Fitting a nanobody to D-beta-hydroxybutyrate dehydrogenase

This site on D-beta-hydroxybutyrate dehydrogenase from Pseudomonadota posed a mixed chemical problem. Hydrophobic side chains lay among charged helix residues, beside a strand whose backbone offered hydrogen bonds. A binder had to cover the greasy surface without stranding polar groups away from water. All structures and binding outcomes here came from computed predictions, not measurements.

Target sequence: MIMTTGTDFHVGIVGLGSMGMGAARSCLRAGLSTWGADLNPQACANLLAEGACGAAASAREFAGVVDALVILVVNAAQVRQVLFGEDGVAHLMKPGGAVMVSSTISSADAQEIAAARR

Starting nanobody (VHH): QVQLVESGGGMVQPGGSLRLSCAASGFTFSEYIMSWVRRAPGKGPEWVSTIFPEDGATSYADSVKGRFTISRDNAKNTLYLQMNSLKPEDTALYYCTAFKGIPEGSYFAFETYWGQGTQVTVSS

Backbone model:
């Protein structure tokens, strides 16, 4: 049987503060196709310079492309806003898309999500 | 078999009102996040409003805030959208959508359903 040797897994990071940049870098180190969203254009530029597939002010720009969305927030209201607010992305995501709400993410966590969703 | 069936659309003059309904079956309605999403001619989908299952919290797009009211009746498995002070720019196909997060270890996956939509036309 001929098996494909690689799977292109896309992950989006919402919020590129210190924790979010850390999560994005972990995903890049894990070999994942990484996207980021932040209102700060310098954060987006920094992530692109580190090898991201894309970065934008809003996750709406890549929600339809990603297999998983990582939301770096502190409460349920912020999660609701990312998914179901004015710029909410739930209605744009692929069916069965994964969402992780976390304050941190390691390279091992990123690989675990990718493996579970392949 | 999951079904979401929208009704209550029609033609109405500017300033008028309509009440949309969405009858749901085939899933545990009270557990799902329910939303209205609309698609105007030549445009992509636009989120309108969401109502959450546990606390009943609601949210609205800025373009409809103060004019539209989302509500749900769990006993009747029905979602509603009361639309007042309608404008021509509200003309669209209105979809009922249902979302539930399914835990899968360290993350959750969305279980998502869409209706076929009901047409709202606001014109003089």

Numbering is sequential along each chain, not by an antibody scheme. Each round mutated the nanobody and was compared with the working design, the best variant up to that point.

1. With I33F+E104L, predicted binding weakened sharply. In CDR1, I33 had rested against target F84, while E104 in CDR3 had no stable partner. The mutant could not be placed reliably on the target, so neither mutation could be singled out, and the starting sequence remained the working design.

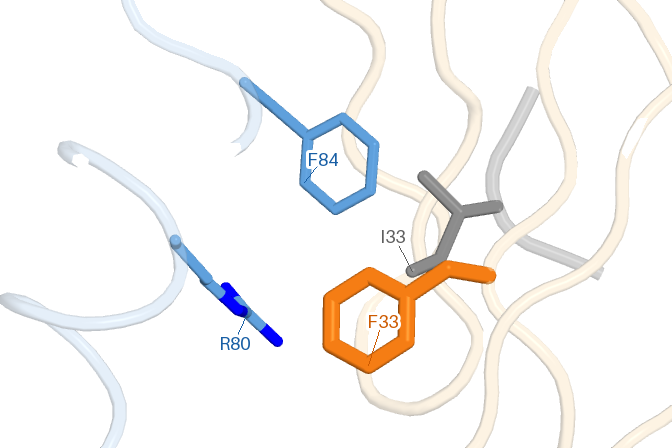
I33F beside target R80 and F84, with the old side chain gray, the new one orange and target residues blue. Throughout, dashed lines are the polar contacts of just the one model drawn; the discussion ignores those that don't recur across predictions.

2. Here F99Y was examined, and it enhanced predicted binding. The CDR3 phenylalanine had touched target F84, A90 and H91. Tyrosine kept F84 and A90 but left H91, and binder T112 gained contact with target P95. The hydroxyl may have shifted how the loop sat while the ring preserved its packing. F99Y was carried forward.

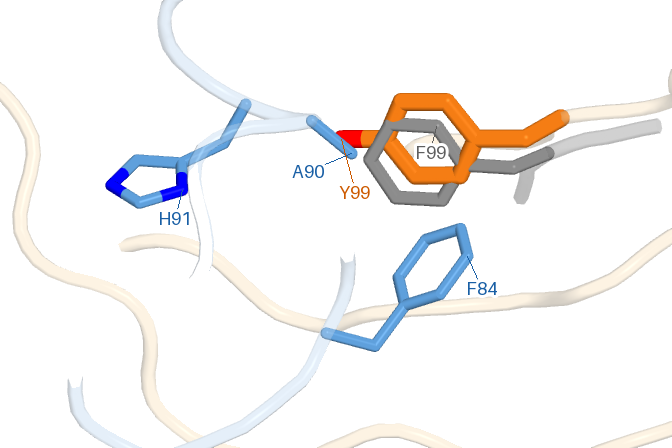
F99Y with target F84, A90 and H91.

3. The binder bearing F52E was predicted to stick worse than the working design. F52 in CDR2 had lain against target R80 and F84. Glutamate formed a salt bridge to R80, but binder D55 lost its own, and binder W47 and T50 also came off F84. The mutation apparently sacrificed hydrophobic cover just to exchange one ion pair for another.

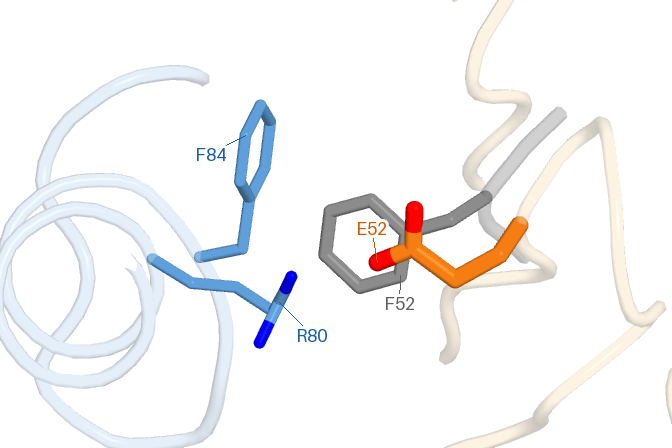
F52E with target R80 and F84.

4. For predicted binding, S106M was beneficial. The small CDR3 serine had only grazed target M100 and D109, whereas methionine settled against both and reached target I113. A long, flexible, nonpolar side chain probably suited this patch between strand and helix. S106M joined the working design.

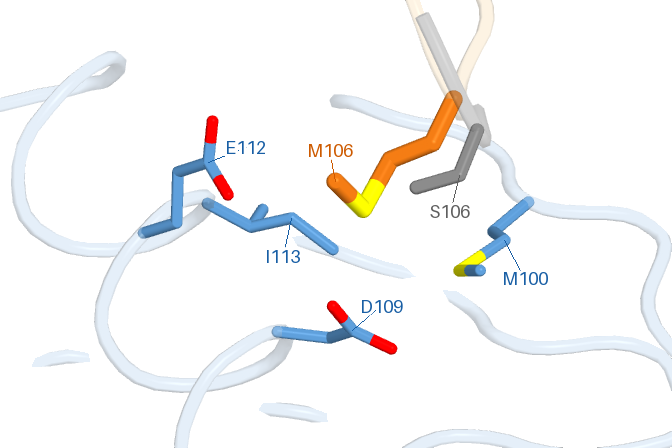
S106M with target M100, D109, E112 and I113.

5. Swapped into the working design, F110N impaired modelled binding. The CDR3 ring had contacted target L83, F84, A90 and V99. Asparagine kept the backbone hydrogen bonds to target G96 and G97, added a bond to the A90 backbone and touched M93 and V99, but left L83 and F84. Other contacts shifted too, and a salt bridge from binder E104 to target R117 broke. The new hydrogen bond seemingly could not pay for placing an amide in hydrophobic surroundings.

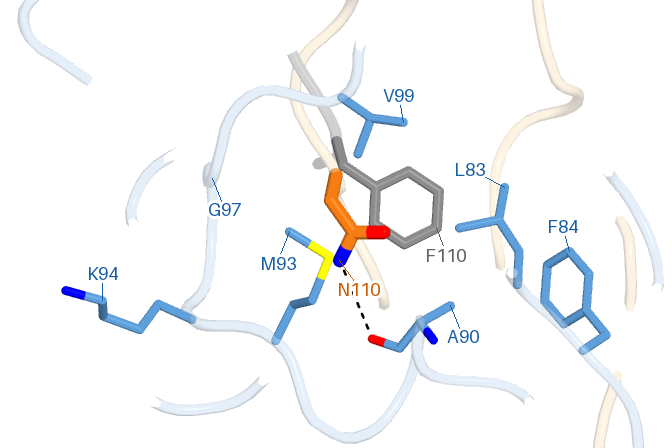
F110N with target L83, F84, A90, M93 and V99.

6. With G101L+A109I, predicted binding improved. In CDR3, G101 had lacked a lasting contact, and leucine reached target V99. Binder A109 had merely brushed target G96, G97 and R117, while isoleucine sat firmly against G96 and R117. The added nonpolar surface plausibly outweighed losses elsewhere, including the bridge from binder E104 to R117. Both mutations were kept, though their separate contributions were unknown.

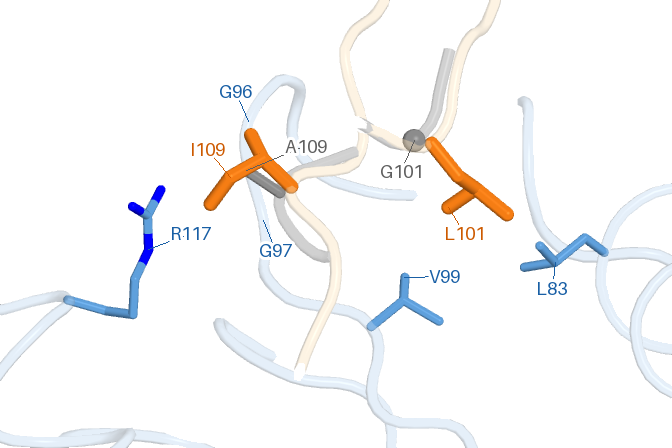
G101L+A109I with target L83, G96, G97, V99 and R117.

7. Here S59I was examined, and computed binding was essentially unaffected. Isoleucine turned a glancing CDR2 contact with target F84 into a fuller one. Several binder residues already surrounded that ring, so there may have been little left to gain. S59 stayed.

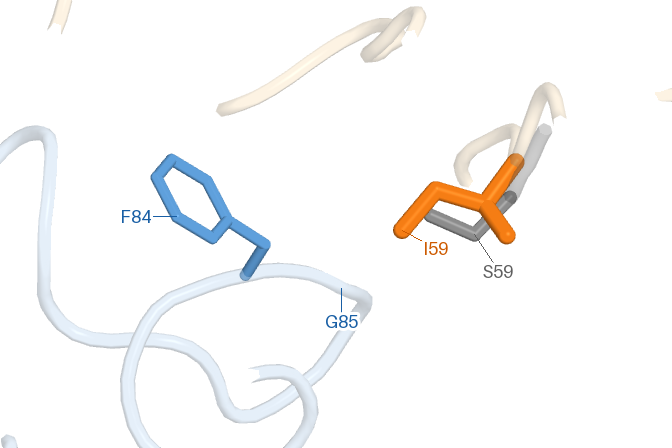
S59I with target F84 and G85.

8. The binder bearing M106H was expected to stick worse than the working design. Methionine had fitted against target M100, D109 and I113, but histidine only skimmed M100, D109 and E112. Like the earlier serine, it was polar and missed I113, suggesting that this position rewarded nonpolar reach more than bulk alone.

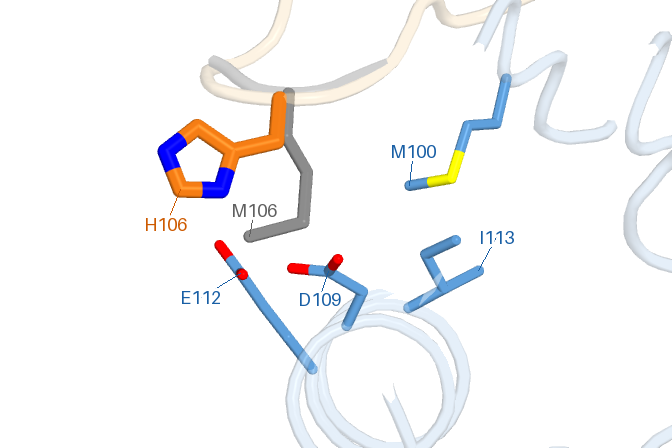
M106H with target M100, D109, E112 and I113.

9. For predicted binding, Y99V was very harmful. Valine retained target F84 but lost A90. Despite some gains elsewhere, binder L101, F110 and T112 parted from target V99, F84 and P95, respectively. Since phenylalanine had also reached A90, a large ring here may have both spanned the gap and braced the rest of CDR3.

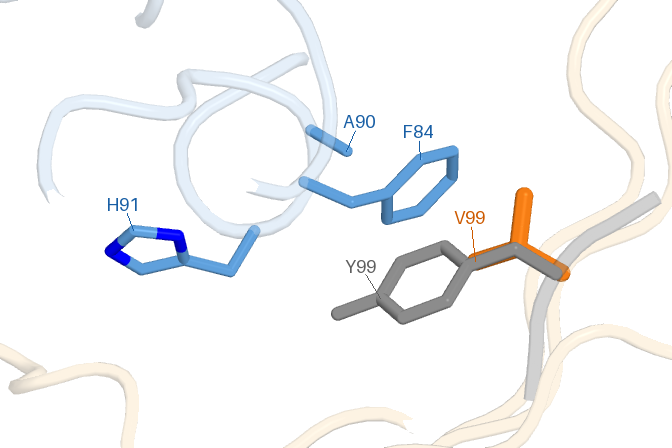
Y99V with target F84, A90 and H91.

10. Swapped into the working design, F110L did not appreciably alter predicted binding. Leucine held target A90 and M93 and the backbone bonds to G96 and G97, while giving up F84 and V99. Binder Y99 and L101 picked up target H91 and L83, perhaps compensating. Set beside asparagine, this suggested that hydrophobicity mattered more here than aromaticity. F110 was retained.

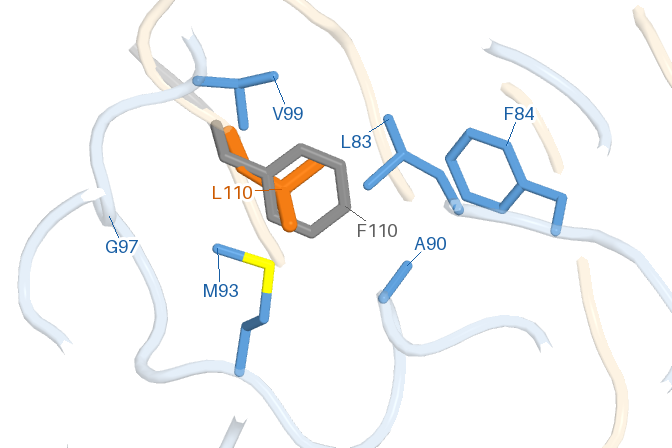
F110L with target L83, F84, A90, M93 and V99.

11. With Y107L, modelled binding weakened greatly. Leucine at this CDR3 position touched the same target residues as tyrosine (A98, M100, I113 and R117), and binder E104 even regained its salt bridge to R117. The contacts did not explain the loss, although a flat ring might have fitted this surface more closely.

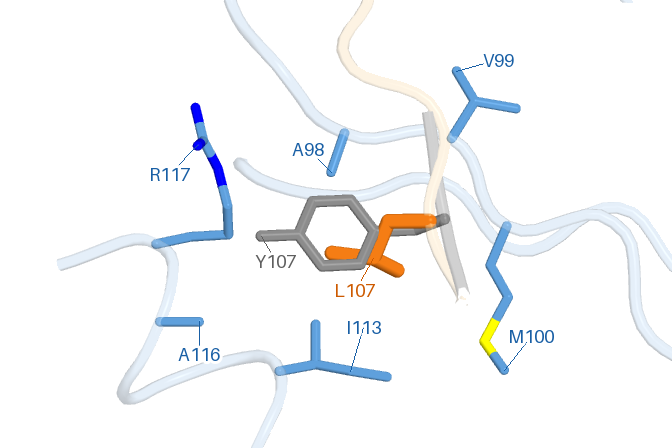
Y107L with target A98, M100, I113, A116 and R117.

12. Here Y107V was examined, and it diminished predicted binding. The shorter valine kept target A98 and I113 but no longer reached M100 or R117. It nevertheless cost less than leucine, so reach alone could not account for the ranking. Neither branched aliphatic side chain made up for tyrosine, which stayed.

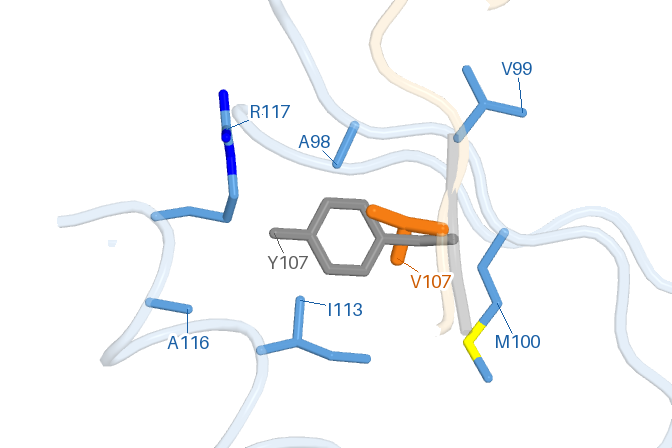
Y107V with target A98, M100, I113, A116 and R117.

13. The binder bearing D55T was predicted to stick about as well as the working design. The CDR2 aspartate had formed a salt bridge with target R80, and threonine found no regular partner. Surface ion pairs often barely repay the cost of shedding water, which may have applied here. D55 remained.

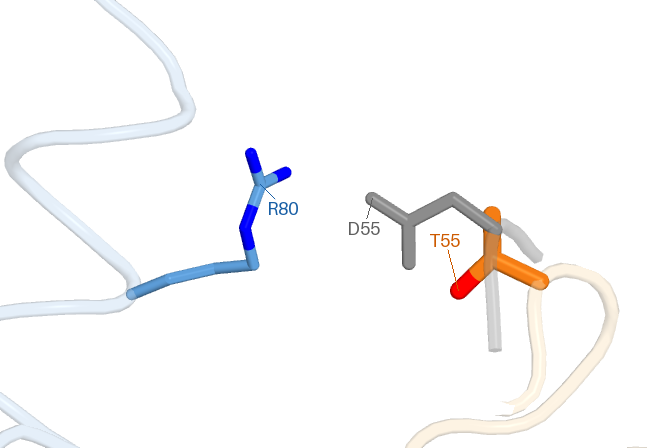
D55T with target R80.

14. For computed binding, I33K+F110Y was severely harmful. Lysine still lay against target F84, but brought a charge to that hydrophobic patch. Tyrosine kept target A90, M93 and V99 and the backbone pairing, and added a hydrogen bond to the A90 backbone, but lost F84. Burying either new polar group could have been costly, and the pair did not reveal which mattered more.

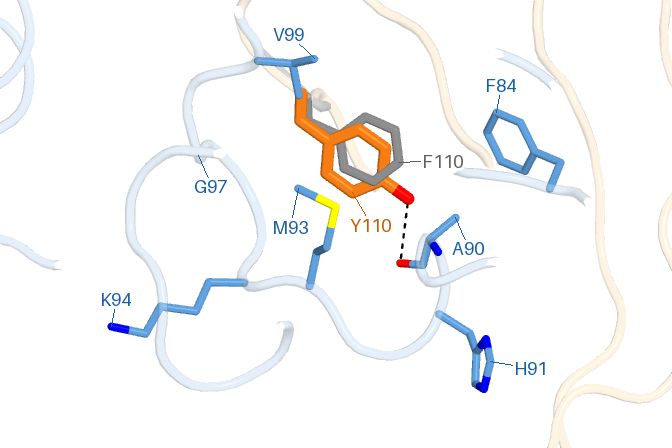
F110Y with target F84, A90, M93 and V99.

15. Swapped into the working design, F108Y left predicted binding about the same. Both versions of this CDR3 residue made a backbone-to-backbone hydrogen bond with target V99. That interaction did not involve the side chain, which probably explained the indifference to an extra hydroxyl. F108 was kept.

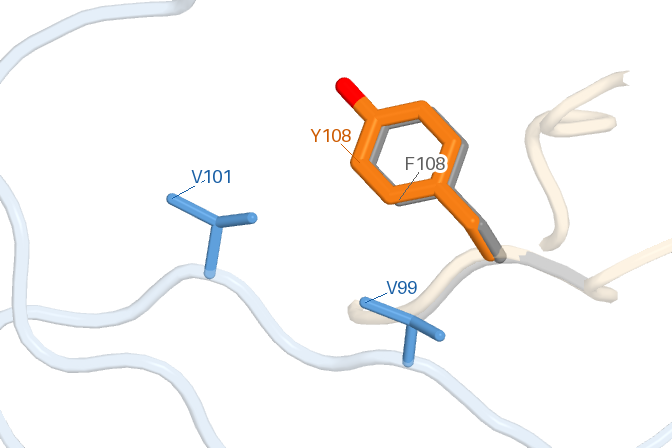
F108Y with target V99 and V101.

16. With F52W+I109Y, predicted binding fell steeply. Tryptophan preserved the contacts with target R80 and F84, while tyrosine traded target G96 and R117 for A98. Binder Y107 lost A98, and binder M106 lost target D109 and I113. Crowding within CDR3 was a plausible cause, but a penalty from the larger ring at binder position 52 could not be excluded. Neither mutation was kept.

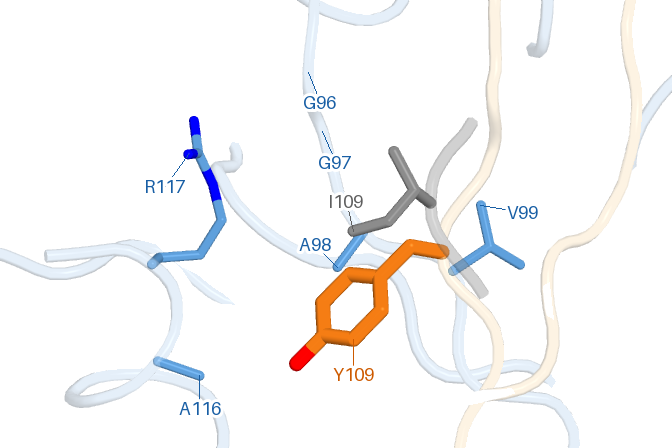
I109Y with target G96, G97, A98 and R117.

The best design overall was the one from round 6, carrying F99Y+G101L+S106M+A109I. It had a confidently modelled interface and was predicted to bind far better than the start.

Final sequence: QVQLVESGGGMVQPGGSLRLSCAASGFTFSEYIMSWVRRAPGKGPEWVSTIFPEDGATSYADSVKGRFTISRDNAKNTLYLQMNSLKPEDTALYYCTAYKLIPEGMYFIFETYWGQGTQVTVSS

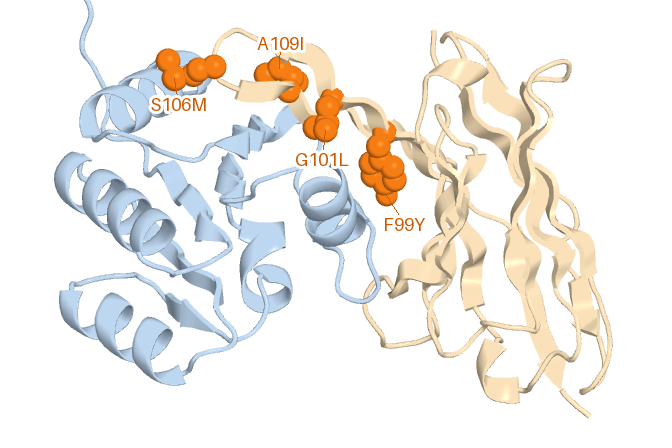
The whole final complex, with the target pale blue, the binder pale orange and side chains that differ from the start as orange spheres.

For this target, the predictions favored a CDR3 that paired its backbone with the target strand and laid hydrophobic side chains around it. Binder positions 108 and 110 supplied the hydrogen bonds to target G96, G97 and V99. The preferred binder side chains were tyrosine at 99 and 107, methionine at 106, and phenylalanine or leucine at 110, with L101 and I109 supported as a pair. Outside CDR3, binder I33, T50 and F52 covered target F84, while framework V37, P45, W47 and W114 surrounded target H91, although those framework positions were never varied.

The models argued against putting valine at binder position 99, leucine or valine at 107, glutamate at 52, histidine at 106 or asparagine at 110. Larger rings at 33, 52 and 109, like lysine at 33 and tyrosine at 110, remained suspect only as members of unfavorable pairs. The salt bridge to target R80 appeared dispensable, and trading hydrophobic packing for a new polar contact did not improve predicted binding.